Engineer: The target is a DUF1311 domain-containing protein from Pseudomonas: MMALSGFTNERIPIVYRKASLILCLSCLPFLSQAADYDIKKYCAKVSESVGGSAQIELGCRDLEADAKAEIPAKNASPKILKYCDQVAKSVGGSYQILGGCIDQELEAQAQLDK

The starting antibody Fv, with heavy (HC) and light (LC) chains each numbered sequentially: VH: EVQLVQSGAEVKKPGASVKVSCKASGYTFTRYRMYWVRQAPGQGLEWIGEIHIRRLKTNFNEKFKSRATLTVDTSTSTAYLELSSLRSEDTAVYYCARWTSEDYWGQGTLVTVSS VL: DIQMTQSPSSLSASVGDRVTITCKASQNIIFQLAWFQQKPGKAPKGLIYSAVFRDSGVPSRFSGSGSGTDFTLTISSLQPEDFATYYCQQRFLIPYTFGQGTKVEIK

The two are predicted to dock like this:
Amino acid sequence: MMALSGFTNERIPIVYRKASLILCLSCLPFLSQAADYDIKKYCAKVSESVGGSAQIELGCRDLEADAKAEIPAKNASPKILKYCDQVAKSVGGSYQILGGCIDQELEAQAQLDK
Amino acid sequence: EVQLVQSGAEVKKPGASVKVSCKASGYTFTRYRMYWVRQAPGQGLEWIGEIHIRRLKTNFNEKFKSRATLTVDTSTSTAYLELSSLRSEDTAVYYCARWTSEDYWGQGTLVTVSS
Amino acid sequence: DIQMTQSPSSLSASVGDRVTITCKASQNIIFQLAWFQQKPGKAPKGLIYSAVFRDSGVPSRFSGSGSGTDFTLTISSLQPEDFATYYCQQRFLIPYTFGQGTKVEIK
């Protein structure tokens, strides 16, 4: 179950779909980087949302950095990464949320494969 | 499998120090922070502090900062909590835990402080 | 320090019941809350992290919800092995404080 914030990102699909369909893929560089969140900016916003605190901002950066470092070892499929990227962006781009979403999706996929 | 194995029970007198060890296995020791929690008999859980092992950066509950020391030995994958100037209210089970999206805990170390 | 208040302090329930435990933070902690299970004589075991994500191997009857200041752990169908004390912990501001615990007893 995933119901962290209840927000959905509704803007993505149409422009992406058209660009991927038409054309000379050899003419466009493919960027495969799925998640590139700005930890400093995210954690500054987190700190501001609670009235400002240097300790909260630093702690947030540490937690986000730890979560970011764990992402590659999860070996998430591109499908899971795409879905969980949308979830993480719904809270402002958090690696903690990205990592938790990936873990839940991997567990659910393992159940479906039984 | 991830394991955290702690040193055995200790009996101390007031004013002494204790050093609890926590040996990690089954994962890359330096990738995760280690934190320490204690539980007095019949009581809840109290966070003591943490160490970011690669950076050797520590953060403490201010209550313990003057008496607690967190160290690691990366060659043996072992974390240590040292608590000095012990008092009877420091009697508790002391746990190490690995901080991640999944927490793993040591089995606990009972430290008894009595005159 | 951020205070974490759990309700109820204890409860008794039957196998198969839906159980809810709440945890209230004294200030906004966004989603940075974990839930733990502790059985007598044992170390705590992680159940939920970041308010909503189950730790590996945790049965699907356990779920977490909430954000901000109000959080809930739900056991959808209580089992005999769920007899334990449950703790929430905020992971937002040091010291990372725990709730006082909720003891769940099976009738």

Analyst: Every structure and binding outcome here is predicted, not measured.

Engineer: HC Arg55 forms a salt bridge with target Asp62. Should HC R55Y be considered a gain-of-binding variant?

Analyst: No, predicted binding is about the same, so the parent stays. Tyrosine finds no steady partner, and LC Gln32 loses its hydrogen bond to target Gln96. The bridge may be dispensable because HC Lys57 also pairs with that aspartate.

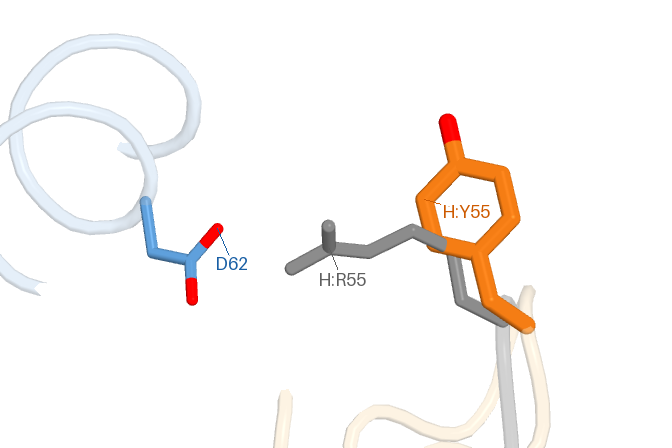
HC R55Y beside target Asp62, with the old side chain gray, the new one orange and target residues blue. Dashes in these pictures mark polar contacts in a single prediction; the description keeps to bonds found in a majority of the models.

Engineer: HC His52 rests against target Asp62, and LC Leu93 against target Gln55 and Ile56. Would swapping the parent for HC H52R/LC L93F improve our hit?

Analyst: No, it's a predicted setback. Arginine bridges to target Asp62 and Asp66, while phenylalanine trades target Gln55 for Val50. Those contacts don't explain the drop, and neither change can be blamed alone.

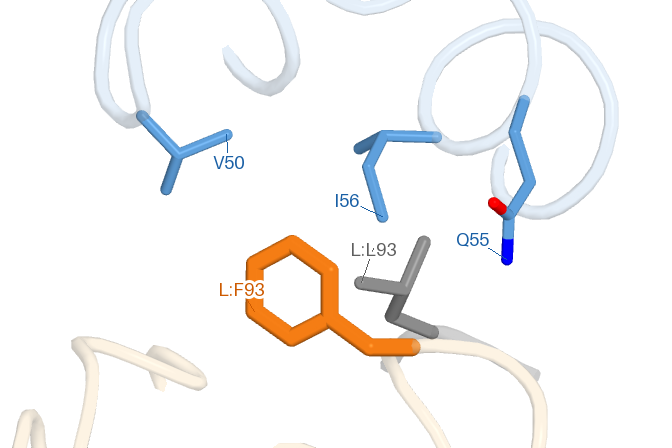
LC L93F with target Val50, Gln55 and Ile56.

Engineer: Would HC H52N, replacing that same histidine against target Asp62, likely compromise the binder's hold?

Analyst: Unlikely; the modelled hold tightens, and this becomes the parent. Asparagine hydrogen-bonds to target Asp66, though LC Leu93 slips off target Ile56. A compact, neutral donor probably suits this acidic spot.

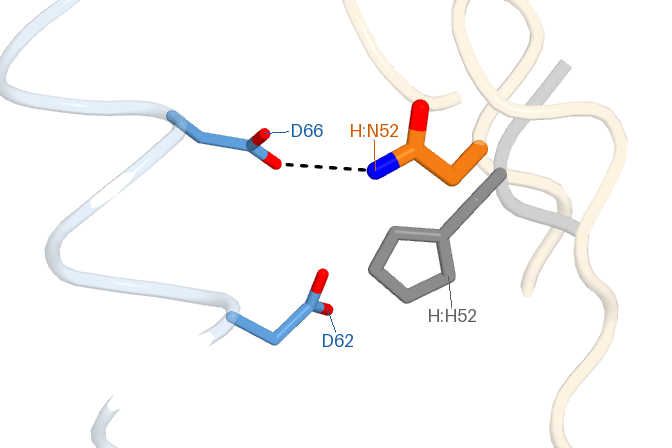
HC H52N with target Asp62 and Asp66.

Engineer: LC Phe92 sits against target Val46, Val50 and Ile56. Is LC F92Y likely to strengthen binding?

Analyst: No, predicted binding weakens sharply, and the complex has no reliable placement. The added hydroxyl may be too bulky or too polar for that hydrophobic patch.

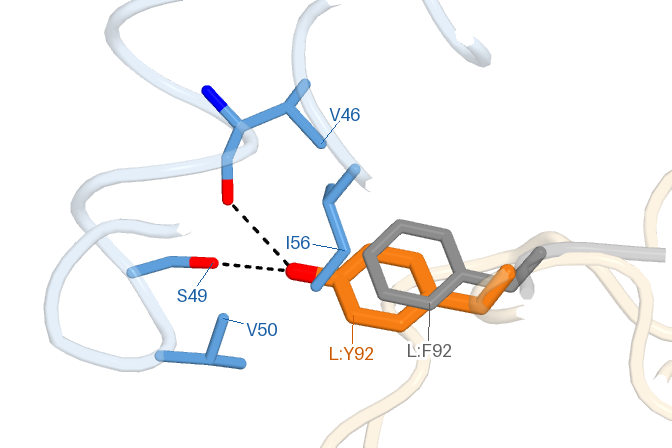
LC F92Y with target Val46, Ser49, Val50 and Ile56.

Engineer: HC Trp99 leans on target Leu63. HC W99K: good idea or bad idea?

Analyst: Bad idea; computed binding drops. Lysine only grazes the leucine. HC Arg33 gains contact with target Asp62, but HC Asn52, Thr100 and Ser101 lose their hydrogen bonds to target Asp66, Glu70 and Asp103, respectively. The broad ring probably both covers the leucine and steadies neighboring loops.

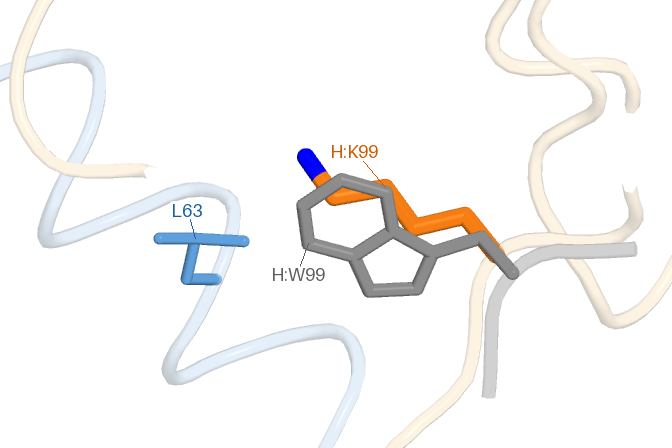
HC W99K beside target Leu63.

Engineer: LC Phe53 lies across target Ile97, Gly100, Cys101 and Gln104. Does LC F53N count as a gain of binding?

Analyst: No, it's a large predicted loss. Asparagine keeps only target Gln104, and HC Thr100 loses its bond to target Glu70. Glycine leaves a flat stretch on a helix, which a small amide probably covers poorly.

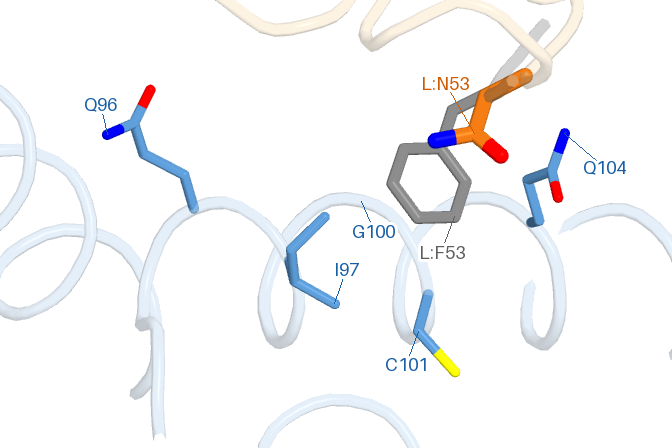
LC F53N with target Gln96, Ile97, Gly100, Cys101 and Gln104.

Engineer: Would LC F53L, putting leucine over that stretch around target Gly100, improve on the parent?

Analyst: No, it's a major predicted setback, with no dependable binding arrangement. Hydrophobicity alone seems insufficient; the ring's size and flatness probably matter.

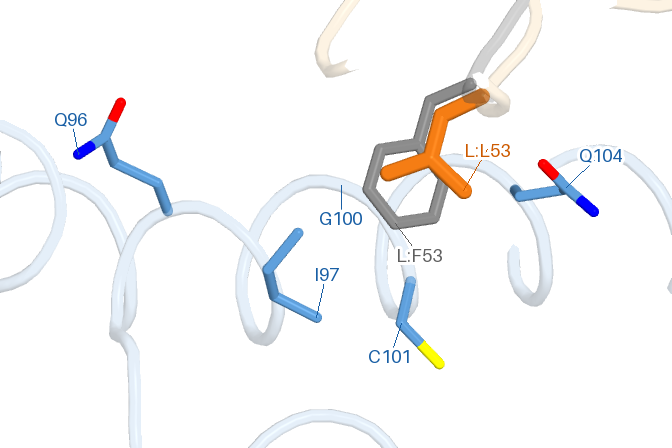
LC F53L laid onto the parent's pose, with target Gln96, Ile97, Gly100, Cys101 and Gln104.

Engineer: LC F53N/F92I replaces both the ring over target Gly100 and the one against target Val46, Val50 and Ile56. Would that compromise the hold?

Analyst: Yes, severely, in the prediction. The binder shifts, with asparagine just brushing target Gln104 and isoleucine retaining only target Ile56. LC Asn28 gains a hydrogen bond to the target's Ser49 backbone, but bonds to target Glu70 and Asp103 disappear. F53N is already very costly alone, so isoleucine's share is unclear.

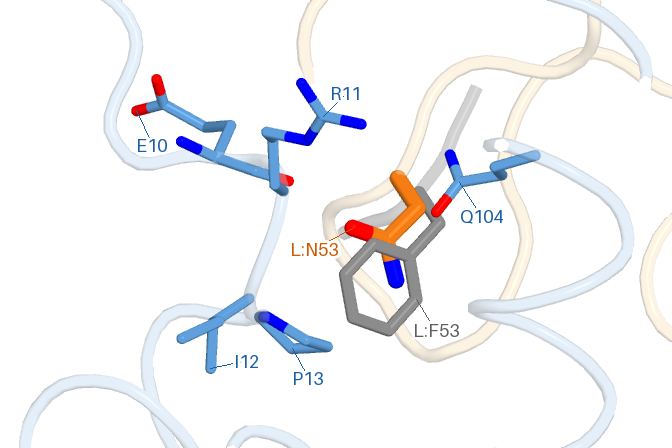
LC F53N with the old binder laid onto the new pose, showing target Glu10, Arg11, Ile12, Pro13 and Gln104.

Engineer: LC Arg91 only skims target Leu63. Is LC R91H likely to strengthen binding?

Analyst: No, it's expected to weaken it. Histidine skims the same leucine, so the contacts offer no explanation.

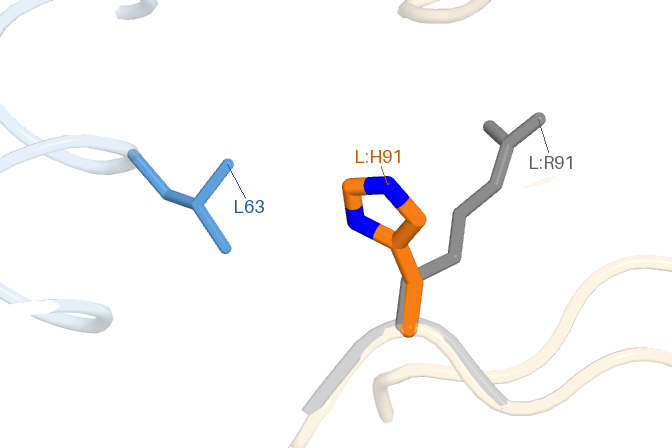
LC R91H beside target Leu63.

Engineer: LC Asn28 touches target Val50. Is LC N28H a good or bad idea?

Analyst: Neither, really. Predicted binding holds steady, and the parent stays. Histidine touches the same valine, suggesting some latitude here.

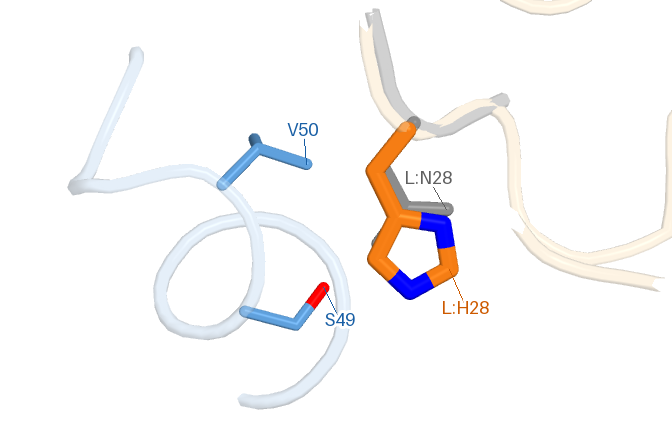
LC N28H with target Ser49 and Val50.

Engineer: Back to LC Phe53, spanning target Ile97, Gly100, Cys101 and Gln104. Is LC F53T a gain-of-binding variant?

Analyst: No, it's predicted to lose heavily, and where it binds becomes uncertain. Like asparagine and leucine, threonine probably can't supply the ring's broad face.

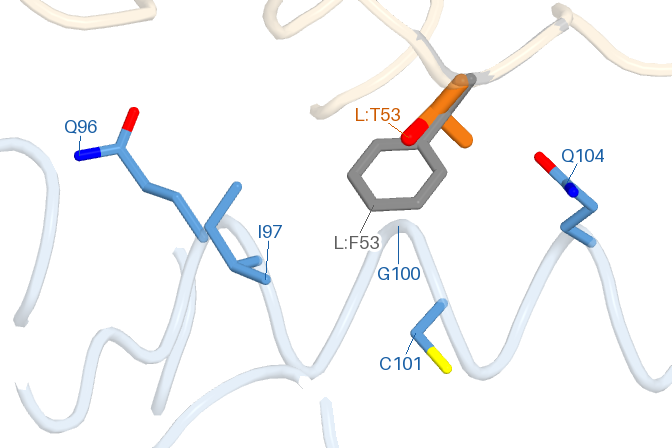
LC F53T laid onto the parent's pose, with target Gln96, Ile97, Gly100, Cys101 and Gln104.

Engineer: HC Thr100 hydrogen-bonds to target Glu70. Would switching to HC T100N improve our hit?

Analyst: Yes, it's a predicted improvement and the new parent. Asparagine itself hardly reaches target Asp66. HC Tyr32 leaves target Glu70, and HC Ser101 loses its bond to target Asp103. But HC Arg54 now forms a salt bridge with target Glu70, HC Arg33 meets target Leu63, and LC Leu93 regains target Ile56. The benefit probably comes indirectly, through this rearrangement.

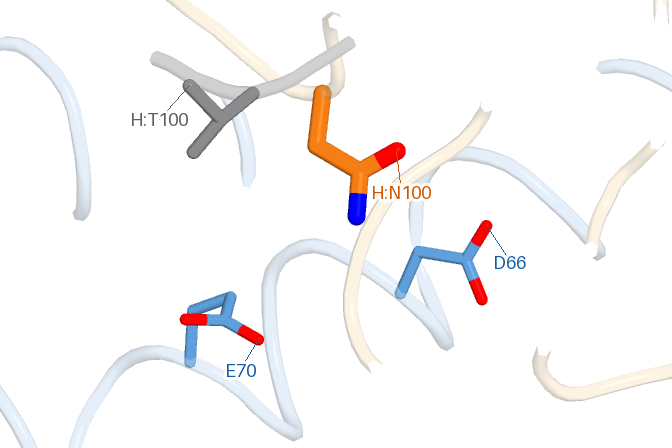
HC T100N with target Asp66 and Glu70.

Engineer: LC Phe53 covers the stretch around target Gly100, and LC Arg54 grazes target Gln104. Would LC F53N/R54Q compromise the hold?

Analyst: Yes, the modelled hold is much weaker. Asparagine keeps only target Gln104, where glutamine adds a backbone hydrogen bond. LC Tyr49 leaves target Gly100, the new bridge to target Glu70 breaks, and HC Glu50 comes close to the like-charged target Asp62. Losing the ring could account for the drop, given F53N's earlier result.

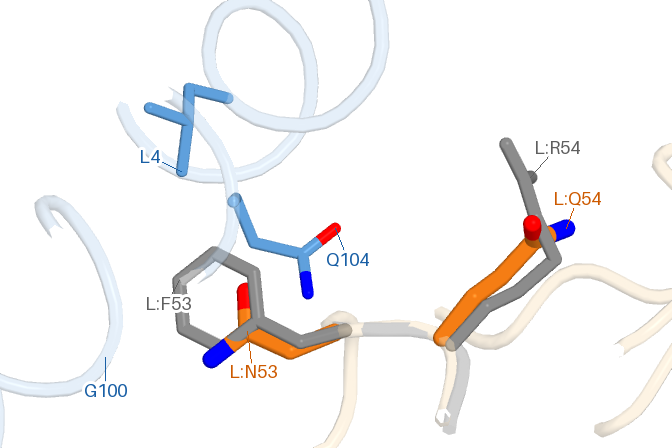
LC F53N/R54Q with the old binder laid onto the new pose, showing target Leu4, Gly100 and Gln104.

Engineer: LC Asn28 touches target Val50, and LC Leu93 rests on target Gln55 and Ile56. Is LC N28I/L93D likely to strengthen binding?

Analyst: Yes, the prediction improves, and this becomes the parent. Isoleucine gives the valine a hydrophobic partner, while aspartate hydrogen-bonds to target Gln55 and stays against Ile56. HC Arg33 leaves target Leu63, and LC Gln32 loses its bond to target Gln96. Both changes plausibly suit their neighbors, but neither appears alone, so the credit can't be assigned.

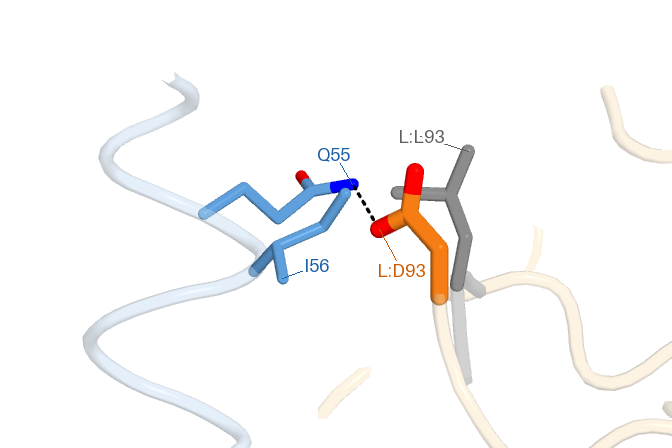
LC L93D with target Gln55 and Ile56.

Engineer: LC Phe31 contacts target Ser94, Gln96 and Ile97, and LC Ile94 contacts target Gln55. LC F31I/I94M: good idea or bad?

Analyst: Bad idea; computed binding falls steeply. Isoleucine keeps only target Ile97, while methionine stays on target Gln55 and adds a backbone hydrogen bond. The lost aromatic coverage is the likelier cause, though the pair leaves that unproven.

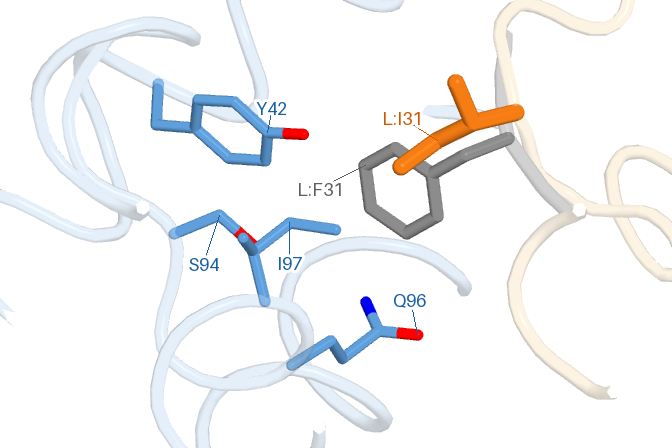
LC F31I with target Tyr42, Ser94, Gln96 and Ile97.

Engineer: Which design comes out best?

Analyst: The one carrying HC H52N/T100N and LC N28I/L93D. It is predicted to bind far better than the start, with a confidently modelled interface.

Its sequence: VH: EVQLVQSGAEVKKPGASVKVSCKASGYTFTRYRMYWVRQAPGQGLEWIGEINIRRLKTNFNEKFKSRATLTVDTSTSTAYLELSSLRSEDTAVYYCARWNSEDYWGQGTLVTVSS VL: DIQMTQSPSSLSASVGDRVTITCKASQIIIFQLAWFQQKPGKAPKGLIYSAVFRDSGVPSRFSGSGSGTDFTLTISSLQPEDFATYYCQQRFDIPYTFGQGTKVEIK

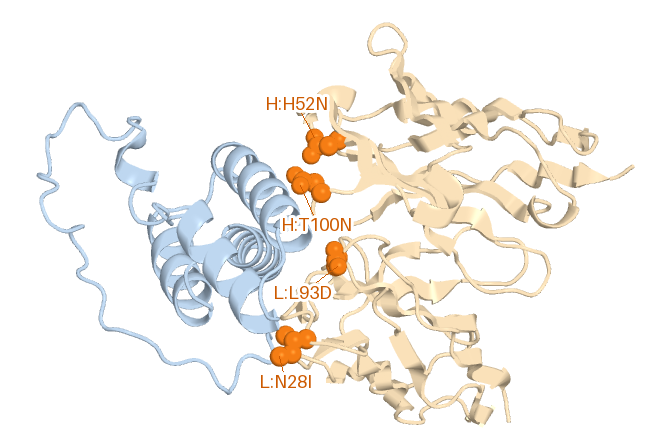
The final complex, with the target pale blue, the binder pale orange and side chains differing from the start as orange spheres.

Engineer: What does this target want from a binder?

Analyst: The predictions favor aromatic rings on its nonpolar helical surfaces: LC Phe53 over target Ile97, Gly100 and Cys101, LC Phe92 against target Val46, Val50 and Ile56, and HC Trp99 on target Leu63. LC Phe31, beside target Gln96 and Ile97, probably belongs with them. Around target Val50 and Gln55, they favor LC Ile28 and Asp93 as a pair.

The target's acidic Asp62, Asp66 and Glu70 are met by HC Arg31, Arg33, Arg54, Arg55 and Lys57, with neutral asparagine favored at HC 52 and 100. Extra positive charge is no guarantee, since both designs adding it here are predicted to bind worse.

The predictions argue against smaller, nonaromatic side chains at LC 53, tyrosine at LC 92, lysine at HC 99 and histidine at LC 91.